# Reading a minibinder interface on the Cys regulon transcriptional activator

The surface this binder covers has two parts: an exposed strand edge and, beside it, a helical face where nonpolar side chains lie among positively charged ones. It belongs to the Cys regulon transcriptional activator of Gammaproteobacteria.

Target sequence: MDAIKSVAGEHTWPDKGSLYVATTHTQARYALPGVIKGFIERYPRVSLHMHQGSPTQIAEAVSKGNADFAIATEALHLYDDLIMLPCYHWNRAIVVTADHPLAGKGQVTIEELAEYPLVTYTFGFTGRSELDTAFNRAGLTPRIVFTATDADVIKTYVRLGLGVGVIASMAVDPVADPDLIRIEAADIFTNSTTKIGFRRSTFLRSYMYDFIQRFAPHLTRDVVDTAVALRSNEDIEAMFKDIKLPFK

Starting minibinder, 67 residues: STIRYLRMKIPGSTLTARIETKGDRTFVTVIYTPDDPSKDPQTLVLDIPRVDAPGMIATLIAMLAKR

Modelled complex:
Amino acid sequence: MDAIKSVAGEHTWPDKGSLYVATTHTQARYALPGVIKGFIERYPRVSLHMHQGSPTQIAEAVSKGNADFAIATEALHLYDDLIMLPCYHWNRAIVVTADHPLAGKGQVTIEELAEYPLVTYTFGFTGRSELDTAFNRAGLTPRIVFTATDADVIKTYVRLGLGVGVIASMAVDPVADPDLIRIEAADIFTNSTTKIGFRRSTFLRSYMYDFIQRFAPHLTRDVVDTAVALRSNEDIEAMFKDIKLPFK
Amino acid sequence: STIRYLRMKIPGSTLTARIETKGDRTFVTVIYTPDDPSKDPQTLVLDIPRVDAPGMIATLIAMLAKR
Repeated sequence: MDAIKSVAGEHTWPDKGSLYVATTHTQARYALPGVIKGFIERYPRVSLHMHQGSPTQIAEAVSKGNADFAIATEALHLYDDLIMLPCYHWNRAIVVTADHPLAGKGQVTIEELAEYPLVTYTFGFTGRSELDTAFNRAGLTPRIVFTATDADVIKTYVRLGLGVGVIASMAVDPVADPDLIRIEAADIFTNSTTKIGFRRSTFLRSYMYDFIQRFAPHLTRDVVDTAVALRSNEDIEAMFKDIKLPFK
Repeated sequence: STIRYLRMKIPGSTLTARIETKGDRTFVTVIYTPDDPSKDPQTLVLDIPRVDAPGMIATLIAMLAKR
């Protein structure tokens, strides 16, 4: 996005423009709908465009100027020209049908989980690397028999008996999924952090600040401006070291 | 490519969507048109992988329709 055009638009019509958000299935499906609703109600003259892709595709789109924001857990660090702001922590849930041997357990160890075929996220998506790291640290090789980018697909194959699901906890809804048993997995897997990324050269319009804060309430305009002024993402990470992020 | 249209009345507005599938992508243009003619229409554009589109459309349309 052209910074000169953004400055001119903000000066003339601060509530009119466009916003291009690139993100992954999990964010678009489970994290963004309420934010999108509130944003379009507040800014009816801003055209909101959402592009869903892989983490590497969305990071590249922002780096090339084809999107304003990228929202993902992975890949943003691959581009030196991106500011990366932490938005929230999240973890996984283990998901089974009621007749599965794990269903009666309130707590599952990684060794117990490793005894079963698993259905989970495709490599490079939605915290898959942290899942792989947890098994590697335990000296275990998981039997991953099916992968998808879409937790609704993963849940379908859990229902068909193909294996034990490991998906983002936010993707399991007791109302929509009353047939599935959710077992919390925070004792097994390290938390993941979803970040919002944009080019360092981006001129943030007023509605862009509002979008960021709607998605991550701790990212007020003052906090964002402080973070953008820092020289590196390492300094930005240090800024947030002692701040408790929201948890989804 | 295929093109489909959705129209539904919601409180205070009419929601229309144009859904076009081209190859592996589905493009959805959602327009809120307020009943009050002094208010501007609202636009949301989605560019989604084809295989993910039915679930995403259902989720977002349902959320937006609640106003």

The binder's fourth strand pairs with the backbone of target Leu48, Met50 and Gln52, while its helix lies across the target from His25 to Ile40. All structures and outcomes here are computational predictions, with no experimental measurements behind them. Each candidate is made from the best design so far and compared with it.

## Thr59Arg

What happens when Thr59, in the binder's helix, becomes arginine? Predicted affinity decreases sharply. The threonine rests against target Arg29 and hydrogen-bonds to it, whereas the candidate has no reliable placement. A long, positive side chain probably crowds and repels that arginine.

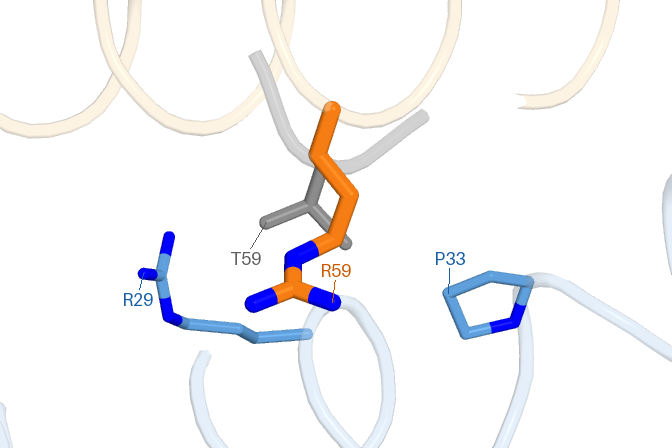
Thr59Arg near target Arg29 and Pro33, with the old side chain gray, the new one orange and target residues blue. Each close-up shows one of several predicted models, with close polar atoms joined by dashes; the text goes by what most predictions agree on, which may be fewer bonds.

## Arg25Trp + Leu44Ile + Met56Gly + Leu64Pro

How do two strand mutations and two helix mutations fare together? The modelled interaction gets much weaker, and the binder's position becomes uncertain. Beforehand, binder Arg25 hydrogen-bonds to target His51 and Gln52, Leu44 touches target Ile36 and Leu48, and Met56 and Leu64 cover the helical face. Glycine and proline can both destabilize a helix, but no single mutation can be blamed.

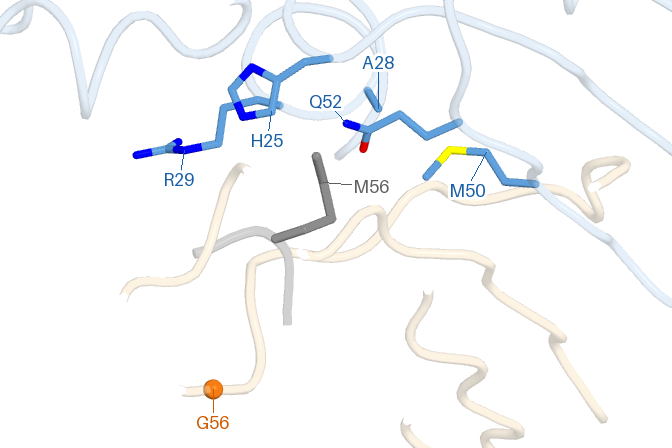
Met56Gly, overlaid on the earlier pose, near target His25, Ala28 and Arg29.

## Val45Ile

Does one extra methyl group on the binder's fourth strand matter? Predicted affinity increases, and Ile45 is carried forward. Like valine, it pairs with the backbone of target Leu48 and Met50 and leans on His49. Elsewhere, binder Asp40 gains contact with target Pro44, and binder Gln42 loses a hydrogen bond to target Ile40. These shifts do not clearly explain the gain.

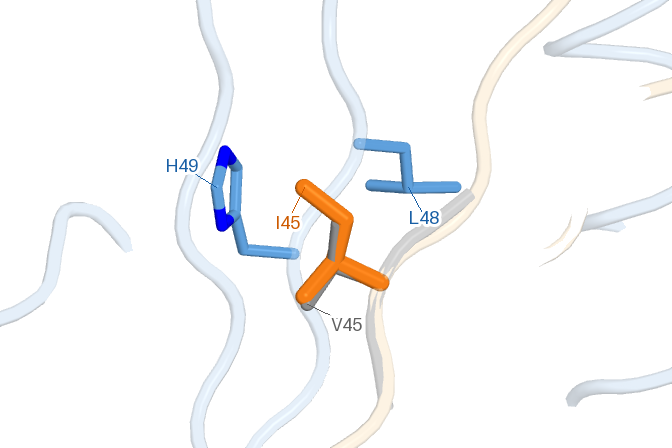
Val45Ile beside target Leu48 and His49.

## Asp47Gly + Asp52Glu + Leu60Gln + Leu64Arg

What if glycine enters the fourth strand alongside three helix mutations? The calculation strongly disfavors this candidate, which settles into no dependable pose. Binder Asp47 ordinarily pairs with the target strand, Asp52 hydrogen-bonds to target Gln52, and the leucines meet target Pro33 and Lys37. A looser strand and a more polar helix face may both contribute.

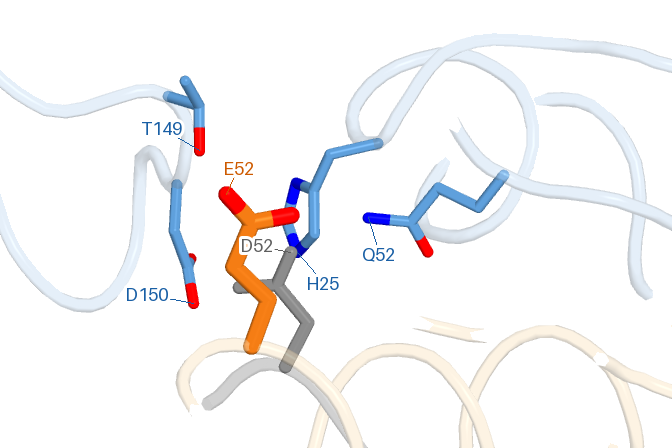
Asp52Glu, overlaid on the earlier pose, near target His25, Gln52 and Asp150.

## Met63Glu

How does a negative charge at binder helix position 63 fare? Predicted affinity is about the same, so methionine stays. Both side chains lie against target Pro33, Gly34 and Lys37, and glutamate forms no salt bridge with the lysine. Binder Asp40 also loses its packing against target Arg45.

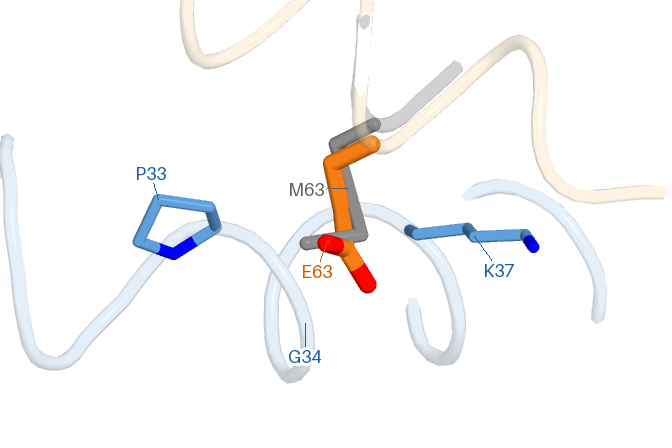
Met63Glu beside target Pro33, Gly34 and Lys37.

## Arg25Thr

What does threonine do in place of Arg25, on the binder's third strand? The candidate comes out far behind in the prediction. Arginine hydrogen-bonds to target His51 and the backbone of Gln52. Threonine is probably too short to reach them, though the new complex is too uncertain to confirm this.

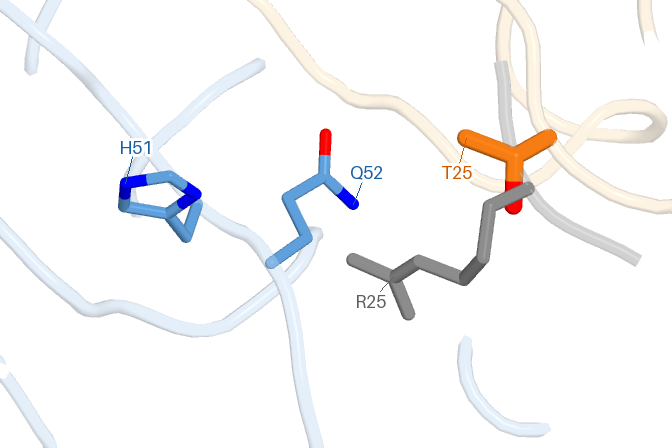
Arg25Thr near target His51 and Gln52.

## Leu60Tyr

What follows when Leu60, in the binder's helix, becomes tyrosine? The modelled interaction gets much stronger, and Tyr60 joins Ile45 in the best design so far. Leucine touches only target Pro33. Tyrosine also reaches target Ala28, Ile36 and Met50, and hydrogen-bonds to the backbone of Ala28. Its ring appears to fill the space between the target's helix and strand, with the hydroxyl as an anchor, outweighing a lost contact between binder Gln42 and target Pro44.

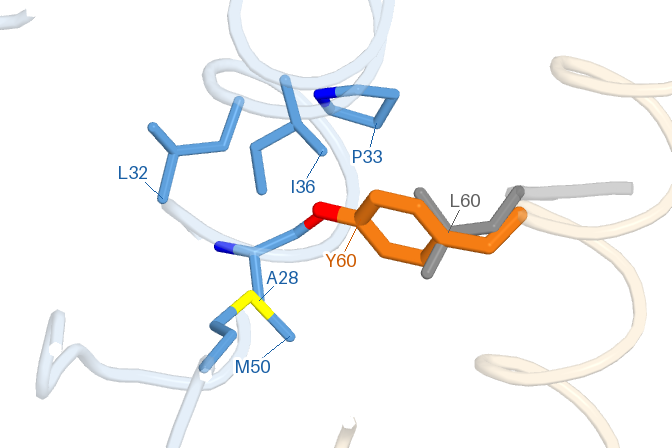
Leu60Tyr among target Ala28, Leu32, Pro33, Ile36 and Met50.

## Ile45Val

With Tyr60 present, what does returning binder position 45 to valine do? Predicted affinity holds roughly steady, and isoleucine is retained. Both residues pair with the target strand and touch its His49. Isoleucine's earlier advantage seems to depend on the rest of the design.

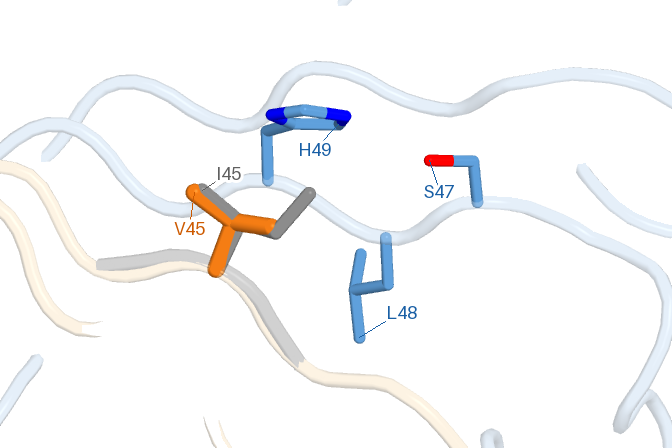
Ile45Val beside target Ser47, Leu48 and His49.

## Asp40Asn + Ile45Ala + Leu46Lys + Thr59Ser

How does the binder respond to mutations across loop, strand and helix? Predicted affinity is far lower, with no trustworthy bound arrangement. Among the original contacts, Asp40 meets target Pro44 and Arg45, Ile45 target His49, Leu46 target Met50, and Thr59 target Arg29. Alanine suits strands less well, and lysine puts charge against a nonpolar partner, but the four effects cannot be separated.

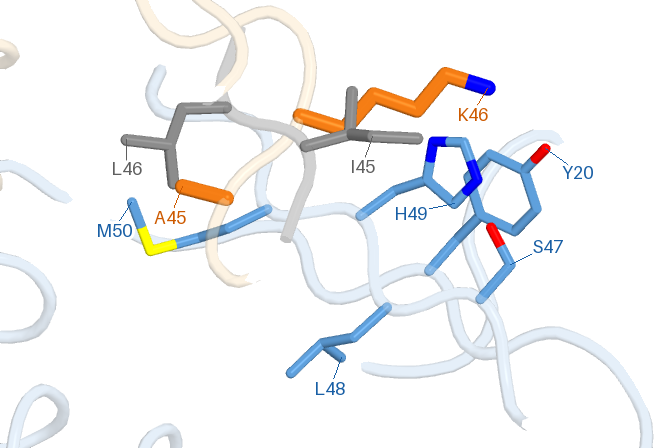
Ile45Ala + Leu46Lys, overlaid on the earlier pose, near target Tyr20, His49 and Met50.

## Met63Glu with Tyr60 present

Does glutamate at binder position 63 behave differently with tyrosine one helical turn away? The prediction is again about level, and methionine remains. Glutamate keeps the contacts with target Pro33 and Lys37 and adds Gly34. Its carbon stem may supply all the packing needed here.

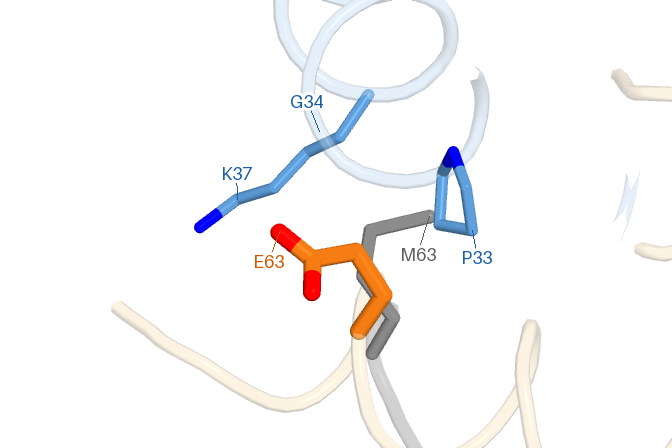
Met63Glu near target Pro33, Gly34 and Lys37.

## Asp47Asn

What comes of removing the charge at position 47 of the binder's fourth strand? The modelled interaction is essentially unchanged, so aspartate stays. Asparagine preserves the backbone pairing with target Met50 and Gln52 and the hydrogen bond to His51, although binder Ile48 loses touch with target Gln52. Hydrogen bonding seems to matter more here than charge.

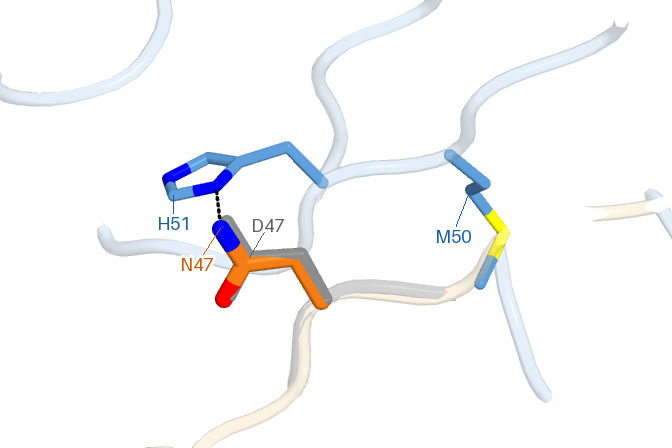
Asp47Asn beside target Met50 and His51.

## Met56Arg

How does arginine fare at binder helix position 56? It is heavily disfavored by the calculation. Methionine nestles against target His25, Ala28 and Arg29, while the candidate cannot be placed with confidence. As at binder position 59, positive charge near target Arg29 is a likely cause.

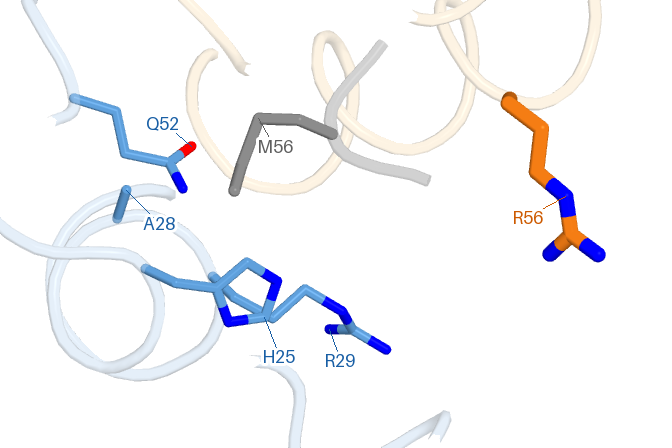
Met56Arg, overlaid on the earlier pose, near target His25, Ala28 and Arg29.

## Asp52Pro

What if proline replaces Asp52, early in the binder's helix? Predicted affinity decreases steeply, and no clear pose emerges. Aspartate sits near the like charge of target Asp150, but it also touches target His25 and hydrogen-bonds to Gln52. Losing that bond or constraining the backbone may cost more than removing the repulsion saves.

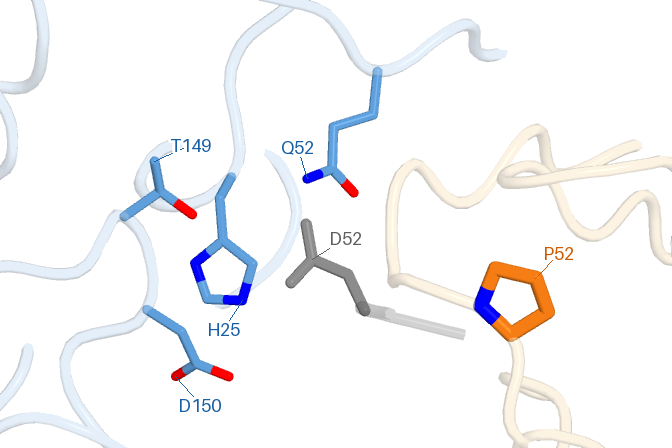
Asp52Pro, overlaid on the earlier pose, near target His25, Gln52 and Asp150.

## Gln42Tyr

Does an aromatic ring early in the binder's fourth strand make a difference? The candidate roughly ties in the prediction, and Gln42 stays. Glutamine touches target Ile40 and Glu41, and tyrosine adds target Pro44. This spot may be too exposed for extra contact to count for much.

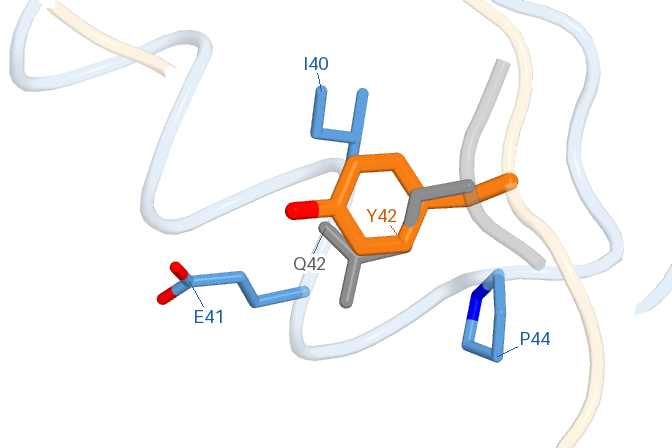
Gln42Tyr beside target Ile40, Glu41 and Pro44.

## Gln42Tyr + Leu44Phe + Asp47Glu + Thr59Gln

What happens when four binder side chains grow at once? The modelled interaction gets far weaker. Tyr42 trades target Glu41 for Pro44, and Phe44 adds target Met50. Gln59 gains a hydrogen bond to the backbone of target Arg29 but leaves Pro33. Glu47 keeps its strand pairing but loses the hydrogen bond to target His51. That loss or general crowding could be responsible. Since Gln42Tyr is neutral alone, suspicion falls on the other mutations or the combination.

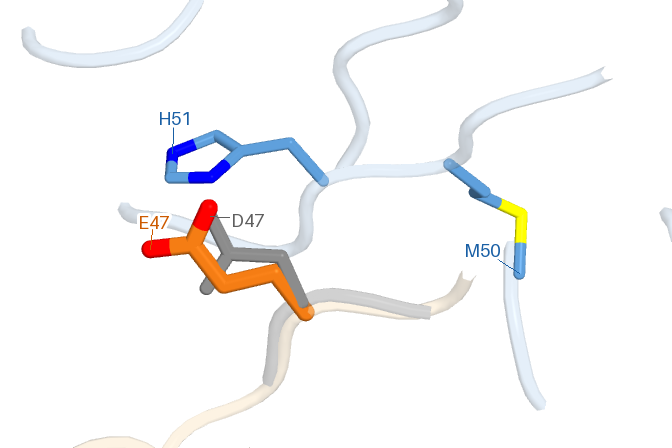
Asp47Glu beside target Met50 and His51.

## Gln42Met

How does flexible, nonpolar methionine do at binder position 42? Predicted affinity hardly moves, and glutamine is kept. Methionine adds target Pro44 to the contacts with Ile40 and Glu41, while binder Ile48 loses contact with target Gln52. The position appears to accept quite different chemistries.

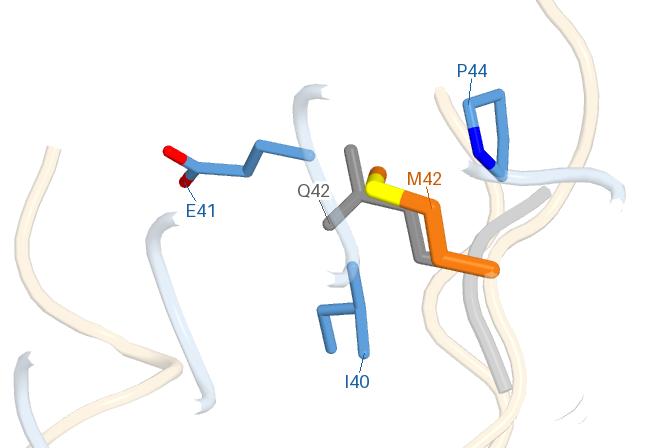
Gln42Met beside target Ile40, Glu41 and Pro44.

## Tyr32Val + Ile45Val + Met63Glu + Arg67Pro

What do two strand valines, a helix glutamate and a terminal proline do together? Predicted affinity is higher, and all four are carried forward. Binder position 32, on the third strand, makes no lasting target contact before or after. Val45 keeps the strand contacts, and Glu63 adds target Gly34.

Binder Arg67, which forms a salt bridge with target Glu41 in the starting design, by now sits near the positive target Lys37. Proline removes that charge pairing, and its backbone hydrogen-bonds to the lysine. This is a plausible source of the gain, since Ile45Val and Met63Glu are each neutral alone, but Tyr32Val or a joint effect could also account for it.

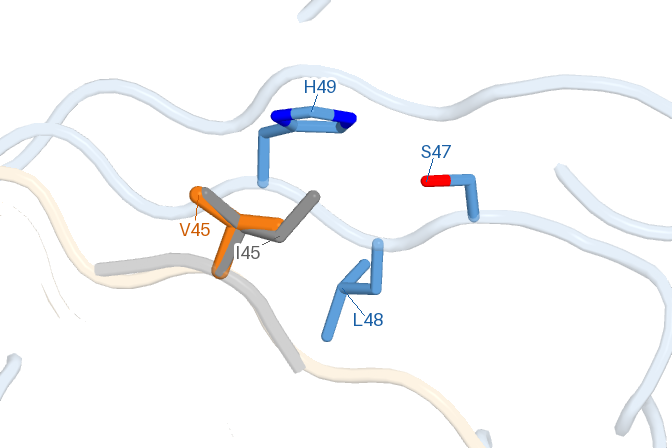
Ile45Val near target Ser47, Leu48 and His49.

## Gln42Tyr with Pro67 present

Does tyrosine at binder position 42 act differently in this setting? The calculation shows no real preference, so glutamine remains. Tyrosine adds contact with target Pro44 and a hydrogen bond to Glu41. Meanwhile, binder Asp40 and Leu44 lose their packing against target Arg45 and Leu48 respectively, perhaps cancelling the gains.

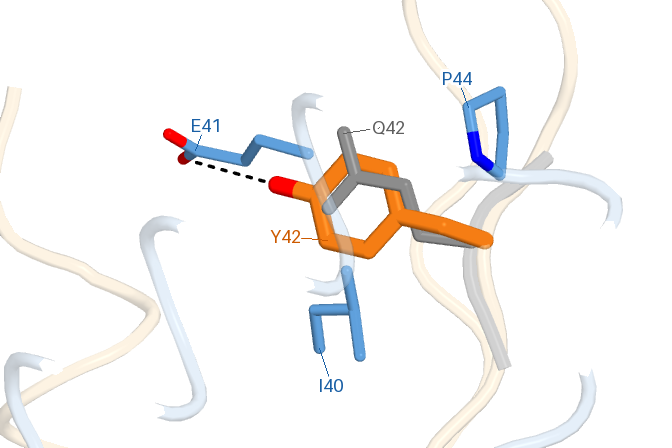
Gln42Tyr near target Ile40, Glu41 and Pro44.

## What this target wants from a binder

The best design overall carries Tyr32Val + Leu60Tyr + Met63Glu + Arg67Pro. It comes out far ahead of the start in the prediction, with a confidently modelled interface.

Final sequence: STIRYLRMKIPGSTLTARIETKGDRTFVTVIVTPDDPSKDPQTLVLDIPRVDAPGMIATYIAELAKP

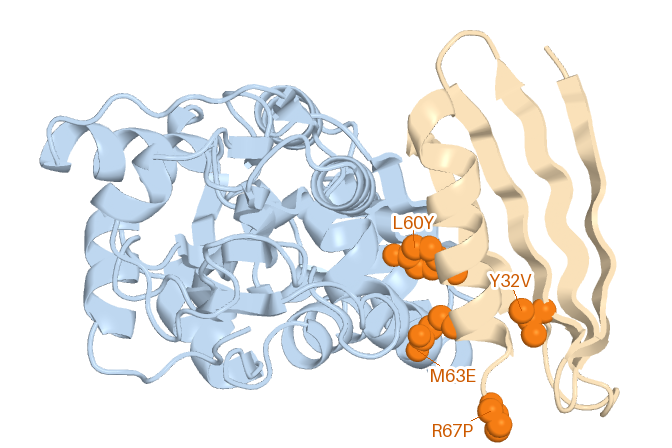
The final complex, with the target pale blue, the binder pale orange and side chains that differ from the start as orange spheres.

The predictions favor a binder strand that pairs with target Leu48, Met50 and Gln52. That strand carries leucines at 44 and 46, valine or isoleucine at 45, and aspartate or asparagine at 47 to hydrogen-bond with target His51. On the binder's helix, the clearest preference is for Tyr60, which spans the target's helix and strand and bonds to the backbone of target Ala28. Binder Arg25 and Asp52 supply hydrogen bonds to target Gln52, while uncharged Met56 and Thr59 cover target Arg29. Binder positions 42 and 63 are more forgiving.

The predictions disfavor arginine at binder positions 56 and 59, a short threonine at 25 and proline at 52. Less certainly, because the evidence comes from combined mutations, they also argue against glycine or proline within the contacting strand and helix, charge facing target Met50, a positive tail near target Lys37, and enlarging several interface side chains at once.